Interviewer: The target is a bacterial glyoxalase/bleomycin resistance/extradiol dioxygenase family protein: MATRVFINLPVKDLERSMAFFNGLGYSFNPQFTDDRAACMVVNEHIYVMMLVESYFKTFTRKEISNAHQATEVLLALDAASREEVQQTITKATELGGSIYAEPQDHGWMYQHSFADPDGHQWEIVYMDPTNIPNS

The starting antibody Fv, numbered sequentially along each chain, is: VH: EVHLVESGGGLVQPGRSLRLSCAASGFFFEQSIMHWVRQAPGKGLEWVSDILTDDSDVGYADSVKGRFTVSRDNAKNSLYLQMNSLRGEDTAIYYCAKEPKNPAMPYVYPMGVWGQGTTVTVSS VL: DIQMTQSPILLSASVGDRVTITCRASQSIYTRLNWYQQRTNGSPRLLIYAASNLYSGVPSRFSGSGSGTDFTLTINSLQPDDEADYYCQQYLKPHKWTFGAGTRLEIK

This is the structural model for those sequences.
Amino acid sequence: MATRVFINLPVKDLERSMAFFNGLGYSFNPQFTDDRAACMVVNEHIYVMMLVESYFKTFTRKEISNAHQATEVLLALDAASREEVQQTITKATELGGSIYAEPQDHGWMYQHSFADPDGHQWEIVYMDPTNIPNS
Amino acid sequence: EVHLVESGGGLVQPGRSLRLSCAASGFFFEQSIMHWVRQAPGKGLEWVSDILTDDSDVGYADSVKGRFTVSRDNAKNSLYLQMNSLRGEDTAIYYCAKEPKNPAMPYVYPMGVWGQGTTVTVSS
Amino acid sequence: DIQMTQSPILLSASVGDRVTITCRASQSIYTRLNWYQQRTNGSPRLLIYAASNLYSGVPSRFSGSGSGTDFTLTINSLQPDDEADYYCQQYLKPHKWTFGAGTRLEIK
């Protein structure tokens, strides 16, 4: 059974992407970060590798999607509170991201979303702990 | 089976030019990261140049910058090294090499497959 | 420029011996180091990547260790075919690769 996920995302400007996610409070592991690839550490089980497009192309025969025009995948991360969701979205827009959907509020769950500078779509979700499914 | 075959070496006078080729087979060349590495007689290995999937992302050792140009023709599965203003210190066996791919470790860049080399001698 | 210093320059040993070759980087390269073997009149061959990972097809008597600035290649139970030159190579930053000067391993 897998214990970690490594998500590879193509980026047009690595320094821009690193600055954006640093501004949101994410850290990069310098051991696994260089001019072609940056390792964003979400936690000990979740890693996002940001690869310059020229290097990303070496891993696939398909074209890199235009995330500004088409949904490729939705990446959902939890947050500790409704306030954290809102603060994250507000900060993302200040840093050069954009909003692509309205927030969703179901009482027991609050979710909002942003697109990063390359158009990759992120969902930030707070759920009342008493309503999270047992795993 | 992965194969790399260098050609185009020879004897050339200082200040002249030479173009090396590396013919590739057995893999999707257009996706590969390719390198040139040289070895002077009786000396160690010296990295010369690399190139990603096209000519837009290239690198050069300081010793060859401005004189050497790496390029590729993905339709012909071929890697090239244009060597201008050749000097005696450019005398070496020139190897082409390929990086294997591991998408789980995209921060590791080994040279896993090497050609047999082609000899360049710069002498008057 | 990252300098790679290998030692010893020349090593003489017998079949069955355990030998160690060292490589020191002029600054931290984390684990971004490869080891290559080159037999006489042969092309280089990748042995170890990322300091300690054995490349496909390389015998398990080869191993690598280290991080930061100090790295070792170890050959356990030396075989006649291990007579070769050995090179470390750093890859801290793309387009800035450098090799060590090499270690000659002679058998008997």
């Amino acid at each position: 059974m897998a214990t970690r996920v490594f998500i590879n995302l193509p980026v047009k400007d690595l320094e821009r992407s690193m600055a954006f996610f640093n501004g949101l409070g994410y850290s990069f592991n310098p051991q696994f970060t260089d001019d072609r690839a940056a390792c964003m550490v979400v936690n000990e089980h979740i890693y996002v590798m940001m690869l310059v497009e020229s290097y990303f192309k070496t891993f696939t025969r398909k074209e890199i999607s235009n995330a500004h025009q088409a949904t490729e995948v939705l990446l959902a991360l939890d947050a500790a509170s409704r306030e954290e969701v809102q603060q994250t979205i507000t900060k993302a827009t200040e840093l050069g991201g954009s909003i692509y959907a309205e927030p969703q509020d179901h009482g027991w769950m609050y979710q909002h979303s942003f697109a990063d500078p390359d158009g990759h779509q992120w969902e930030i979700v707070y759920m009342d702990p008493t309503n999270i499914p047992n795993s | 089976e992965v194969h790399l075959v260098e050609s185009g070496g020879g004897l050339v006078q200082p200040g002249r030019s030479l173009r090396l080729s590396c013919a590739a087979s057995g893999f999707f060349f257009e996706q590969s990261i390719m390198h040139w590495v040289r070895q002077a007689p009786g000396k160690g290995l010296e990295w010369v140049s690399d190139i990603l999937t096209d000519d837009s992302d290239v690198g050069y050792a300081d010793s060859v910058k401005g004189r050497f140009t790496v390029s590729r023709d993905n339709a012909k599965n071929s890697l090239y090294l244009q060597m201008n203003s050749l000097r005696g210190e450019d005398t070496a066996i020139y190897y082409c090499a390929k990086e294997p791919k591991n998408p789980a470790m995209p921060y590791v860049y080994p040279m896993g497959v090497w050609g047999q080399g082609t000899t360049v001698t710069v002498s008057s | 420029d990252i300098q790679m210093t290998q030692s010893p320059i020349l090593l003489s040993a017998s079949v069955g011996d355990r030998v160690t070759i060292t490589c020191r980087a002029s600054q931290s390269i984390y684990t971004r180091l490869n080891w290559y073997q080159q037999r006489t009149n042969g092309s280089p061959r990748l042995l170890i990547y990322a300091a300690s990972n054995l490349y496909s097809g390389v015998p398990s008597r080869f191993s690598g260790s280290g991080s930061g600035t100090d790295f070792t290649l170890t050959i356990n139970s030396l075989q006649p075919d291990d007579e070769a030159d050995y090179y470390c190579q750093q890859y801290l930053k793309p387009h800035k690769w450098t090799f060590g000067a090499g270690t000659r391993l002679e058998i008997k």

Designer: All structures and binding effects here are computed, so they are plausible estimates rather than measurements.

Interviewer: What does heavy p.Gln31Asn do?

Designer: It is predicted to be advantageous and becomes the current lead. The shorter amide keeps the hydrogen bond to the target's Thr60 backbone but rests against Thr58 instead of Arg61. Heavy Leu52 also reaches Thr58, suggesting a closer fit.

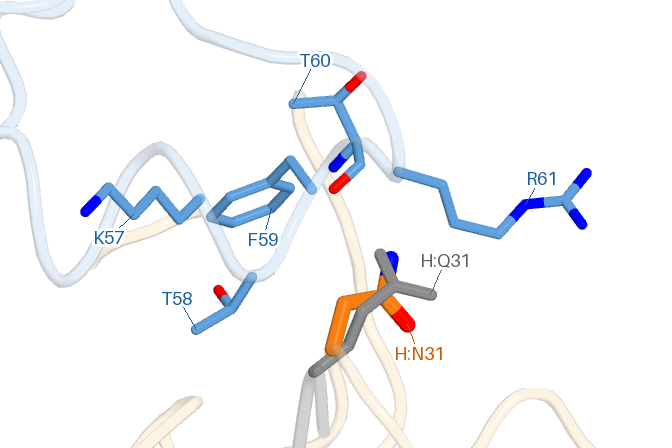
Heavy p.Gln31Asn beside target Lys57 to Arg61, with the old side chain gray, the new one orange and target residues blue. Each close-up shows one of several predicted models, with close polar atoms joined by dashes; the text counts only contacts that most of the models share.

Interviewer: And light p.Arg32Gly with light p.Pro94Glu?

Designer: A large predicted loss, with no reliable placement on the target. Light Arg32 normally binds the target's Gln31 backbone and pairs with Asp34, which glycine's lack of a side chain precludes. Glutamate replaces a proline lying against target Asp34, Asp35 and Arg36, risking repulsion from the aspartates. Either swap could be responsible.

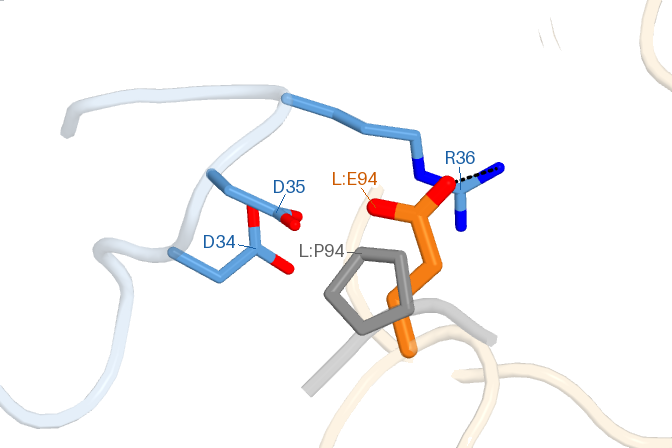
Light p.Pro94Glu with target Asp34, Asp35 and Arg36.

Interviewer: How does heavy p.Lys101Gln fare?

Designer: It underperforms the current lead in silico. Both residues hydrogen-bond to the target's Thr58 backbone and lean on Thr58 and Phe59, while heavy Asn31 gains a bond to the target's Lys57 backbone. These contacts don't explain the decline.

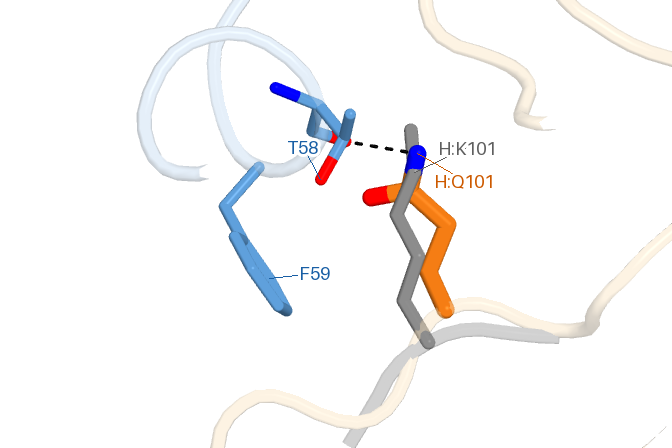
Heavy p.Lys101Gln with target Thr58 and Phe59.

Interviewer: What about heavy p.Val108Ile?

Designer: It is predicted to be tolerated, without displacing the current lead. Either side chain only grazes target Tyr55, so the extra carbon probably has little to act on.

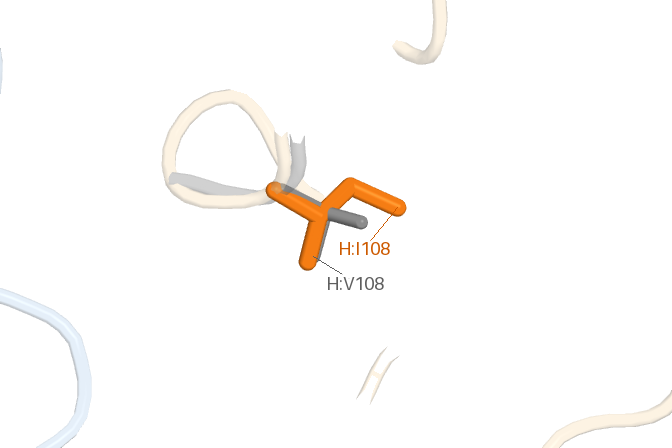
Heavy p.Val108Ile, with no target residue close enough to draw.

Interviewer: And heavy p.Pro110Met?

Designer: The modelled interface improves, and this mutant becomes the current lead. Neither residue makes lasting contact with the target. Removing proline's backbone constraint may let heavy CDR3 settle differently, but that is an inference.

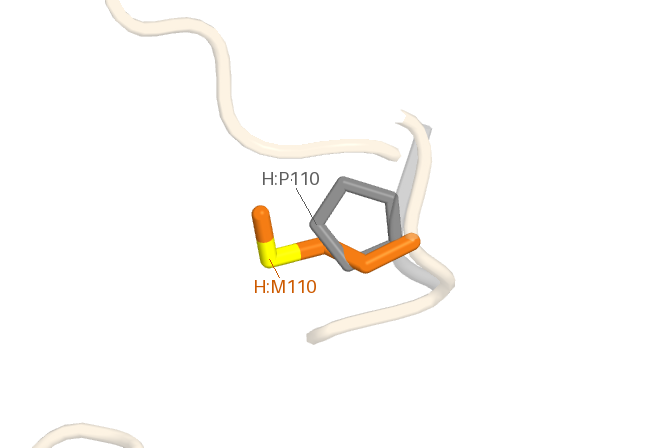
Heavy p.Pro110Met, with no target residue within drawing range.

Interviewer: What happens when heavy p.Pro100Thr accompanies heavy p.Lys101Gln?

Designer: A predicted gain, and both swaps carry forward. Heavy position 100 stays off the target, while position 101 moves its hydrogen bond from target Tyr55 to Thr58 and stays against Phe59. The glutamine swap fared worse alone, so its value may depend on the surrounding loop, which now includes heavy Thr100 and Met110.

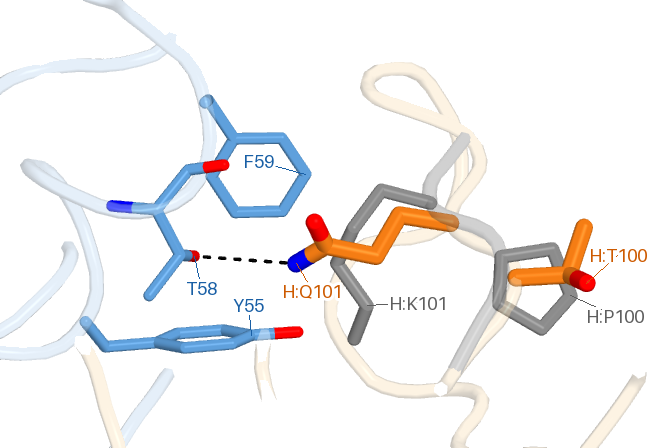
Heavy p.Lys101Gln and p.Pro100Thr with target Tyr55, Thr58 and Phe59.

Interviewer: How about heavy p.Asp55Pro, heavy p.Val108Ile and light p.His95Arg together?

Designer: This is a better predicted binder and becomes the current lead. Heavy position 55 stays clear of the target, heavy Ile108 just brushes target Tyr55, and light position 95 loses its faint contact with target Arg36.

The larger shifts occur elsewhere. Heavy Glu99 gains a salt bridge to target Arg36, and heavy Asn31 and Thr53 hydrogen-bond to the target backbone at Lys57 and Ser54, respectively. That may outweigh the packing lost by heavy Asn31 and Leu52, though no single swap can take the credit.

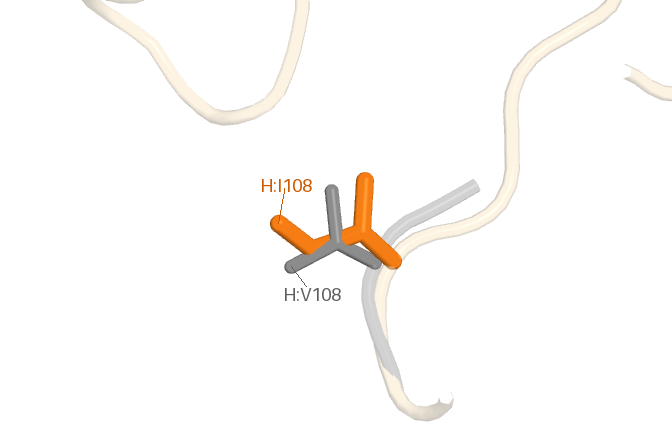
Heavy p.Val108Ile, with no target residue near enough to show.

Interviewer: What comes of heavy p.Thr53His with heavy p.Asn102Arg?

Designer: The modelled interface deteriorates. Histidine still meets target Lys57 but gives up threonine's bond to the Ser54 backbone and its contact with Thr58, perhaps because the ring fits poorly. Heavy position 102 only skims target Phe59 either way. Heavy Glu99 also loses its salt bridge, and contacts gained elsewhere apparently don't compensate.

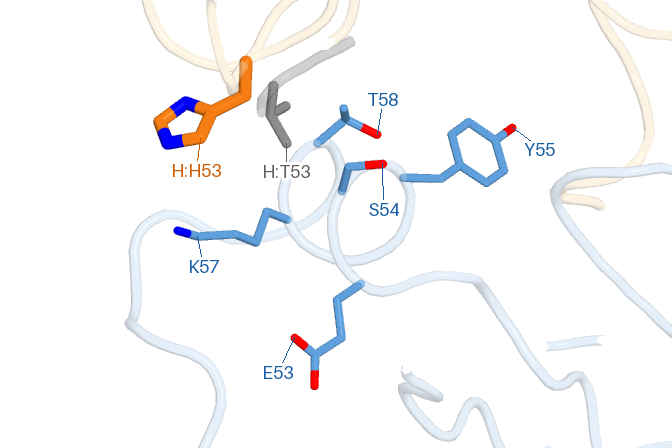
Heavy p.Thr53His with target Glu53, Ser54, Tyr55, Lys57 and Thr58.

Interviewer: And heavy p.Phe28Met, heavy p.Leu52Phe and light p.Leu92Phe?

Designer: That mutant is a poorer predicted binder. Heavy Met28 keeps the contact with target Arg61, and light position 92 remains marginal. Heavy Phe52 extends beyond target Ser54 to Arg36 and Tyr55, but heavy Asp50 loses its salt bridge to Arg36, and heavy Thr53 and Pro106 lose some packing. The ring may disturb its neighbors, although its effect isn't isolated.

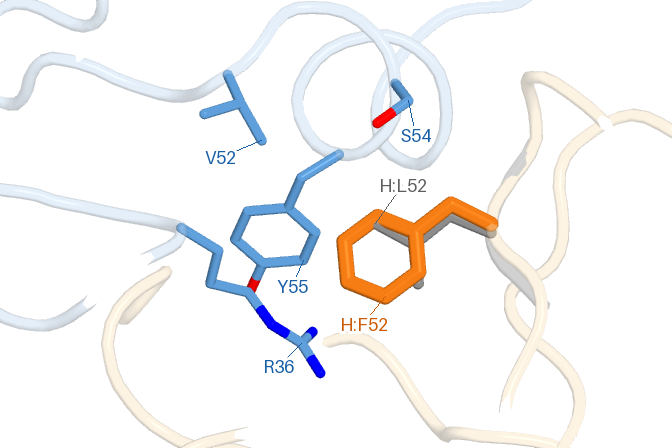
Heavy p.Leu52Phe with target Arg36, Val52, Ser54 and Tyr55.

Interviewer: What do heavy p.Asn31Trp and heavy p.Tyr107Leu do?

Designer: Together they are predicted to be severely damaging. Tryptophan stays against target Arg61 but forfeits asparagine's bonds to the Lys57 and Thr60 backbone. Leucine keeps target Phe32 but leaves Met49 for Thr33, Asp34 and Ala37. Heavy Phe28, Ile33 and Leu52 also shed contacts while light Arg32 gains backbone bonds, suggesting that the antibody shifts.

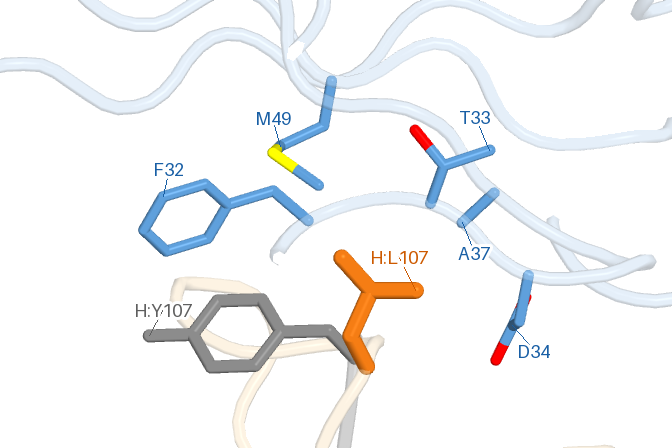
Heavy p.Tyr107Leu with target Phe32, Thr33, Asp34, Ala37 and Met49.

Interviewer: What about heavy p.Phe28Leu, heavy p.Glu99Tyr and light p.Thr31His?

Designer: The combination underperforms badly in silico. Heavy Leu28 still meets target Arg61, and light position 31 goes from grazing target Gln31 to resting on Phe32. Heavy Tyr99 bonds to and lies against target Tyr55, but sacrifices the salt bridge to Arg36, which now has light Arg95 close by. That poorer charge balance is a plausible cause, though the swaps can't be separated.

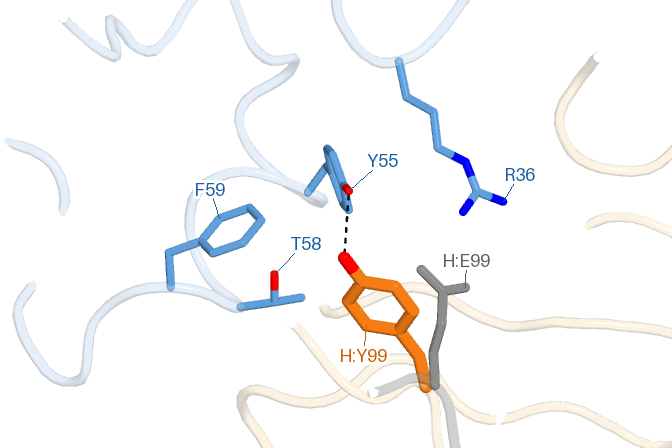
Heavy p.Glu99Tyr with target Arg36, Tyr55, Thr58 and Phe59.

Interviewer: And heavy p.Phe28Tyr alone?

Designer: Predicted binding is essentially unchanged, so phenylalanine stays. Both rings lie against target Arg61, and tyrosine adds a hydrogen bond to it. That bond may merely replace one to water.

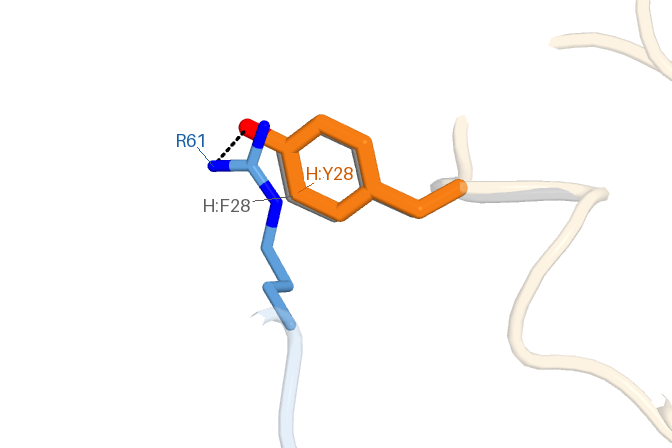
Heavy p.Phe28Tyr with target Arg61.

Interviewer: How does heavy p.Leu52Asn compare?

Designer: It is a predicted loss. Asparagine keeps the contact with target Ser54 and adds a hydrogen bond, but heavy Asp50 loses its salt bridge, and heavy Thr53 and Asp57 lose packing on target Thr58 and Ser54, respectively. The mutant containing phenylalanine here lost that bridge too, so leucine's shape may help position its neighbors.

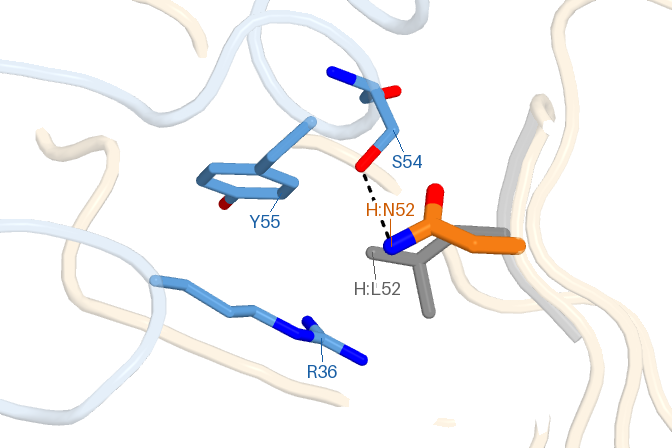
Heavy p.Leu52Asn with target Arg36, Ser54 and Tyr55.

Interviewer: And heavy p.Tyr109Met?

Designer: It is predicted to be damaging. Tyrosine hydrogen-bonds to target Asp34 and nestles against Asp34, Arg36 and Tyr55. Methionine, lacking both ring and hydroxyl, retains only Arg36. Heavy Asp50, Gln101 and Pro106 also lose interactions, so the tyrosine probably organizes this region.

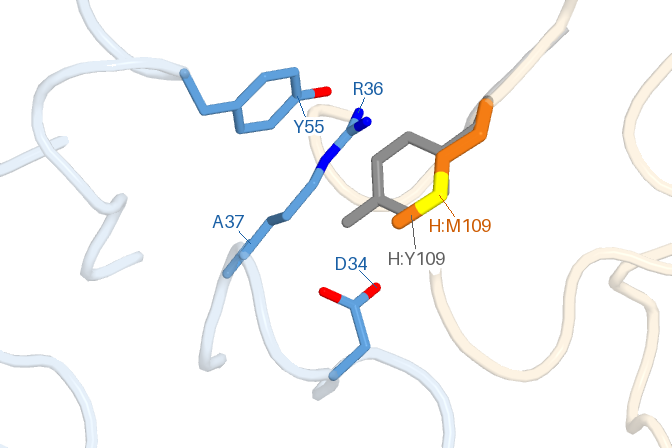
Heavy p.Tyr109Met with target Asp34, Arg36, Ala37 and Tyr55.

Interviewer: Which design is best overall?

Designer: The current lead, a far better predicted binder than the start, with a confidently modelled interface. It carries heavy p.Gln31Asn, p.Asp55Pro, p.Pro100Thr, p.Lys101Gln, p.Val108Ile and p.Pro110Met, plus light p.His95Arg.

Its sequence is: VH: EVHLVESGGGLVQPGRSLRLSCAASGFFFENSIMHWVRQAPGKGLEWVSDILTDPSDVGYADSVKGRFTVSRDNAKNSLYLQMNSLRGEDTAIYYCAKETQNPAMPYIYMMGVWGQGTTVTVSS VL: DIQMTQSPILLSASVGDRVTITCRASQSIYTRLNWYQQRTNGSPRLLIYAASNLYSGVPSRFSGSGSGTDFTLTINSLQPDDEADYYCQQYLKPRKWTFGAGTRLEIK

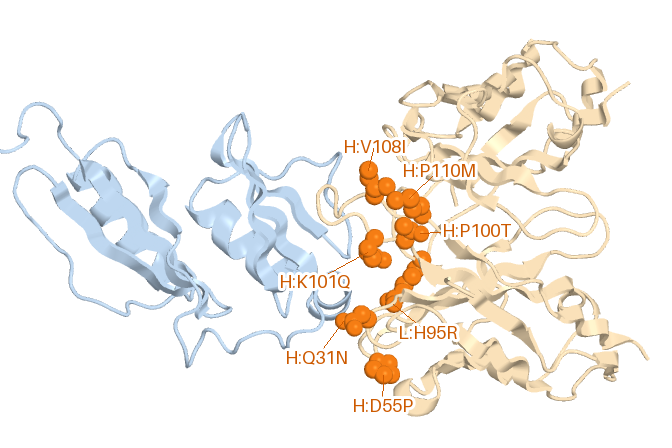
The whole final complex, with the target pale blue, the binder pale orange and changed side chains as orange spheres.

Interviewer: What does this target want from a binder?

Designer: The predictions favor complementary charges along its loop: acidic heavy Asp50 and Glu99 for target Arg36, and basic light Arg32 for target Asp34, which also takes a hydrogen bond from heavy Tyr109. The target's Ser54 to Thr60 stretch suits compact polar partners, namely heavy Asn31, Thr53, Asp57 and, in the right loop context, Gln101. Heavy Pro106 and Tyr107 cover the hydrophobic patch formed by target Phe32, Met49, Leu51, Tyr55 and Phe59.

The predictions also favor keeping leucine at heavy 52 and replacing proline at heavy 110 with methionine, although that position makes no steady contact. They disfavor losing the heavy Tyr109 ring and, less certainly because the swaps come in groups, adding bulk at heavy 31 or 53 or removing the charged partners. An extra hydrogen bond is no assurance of a predicted gain, especially when it costs a neighboring salt bridge.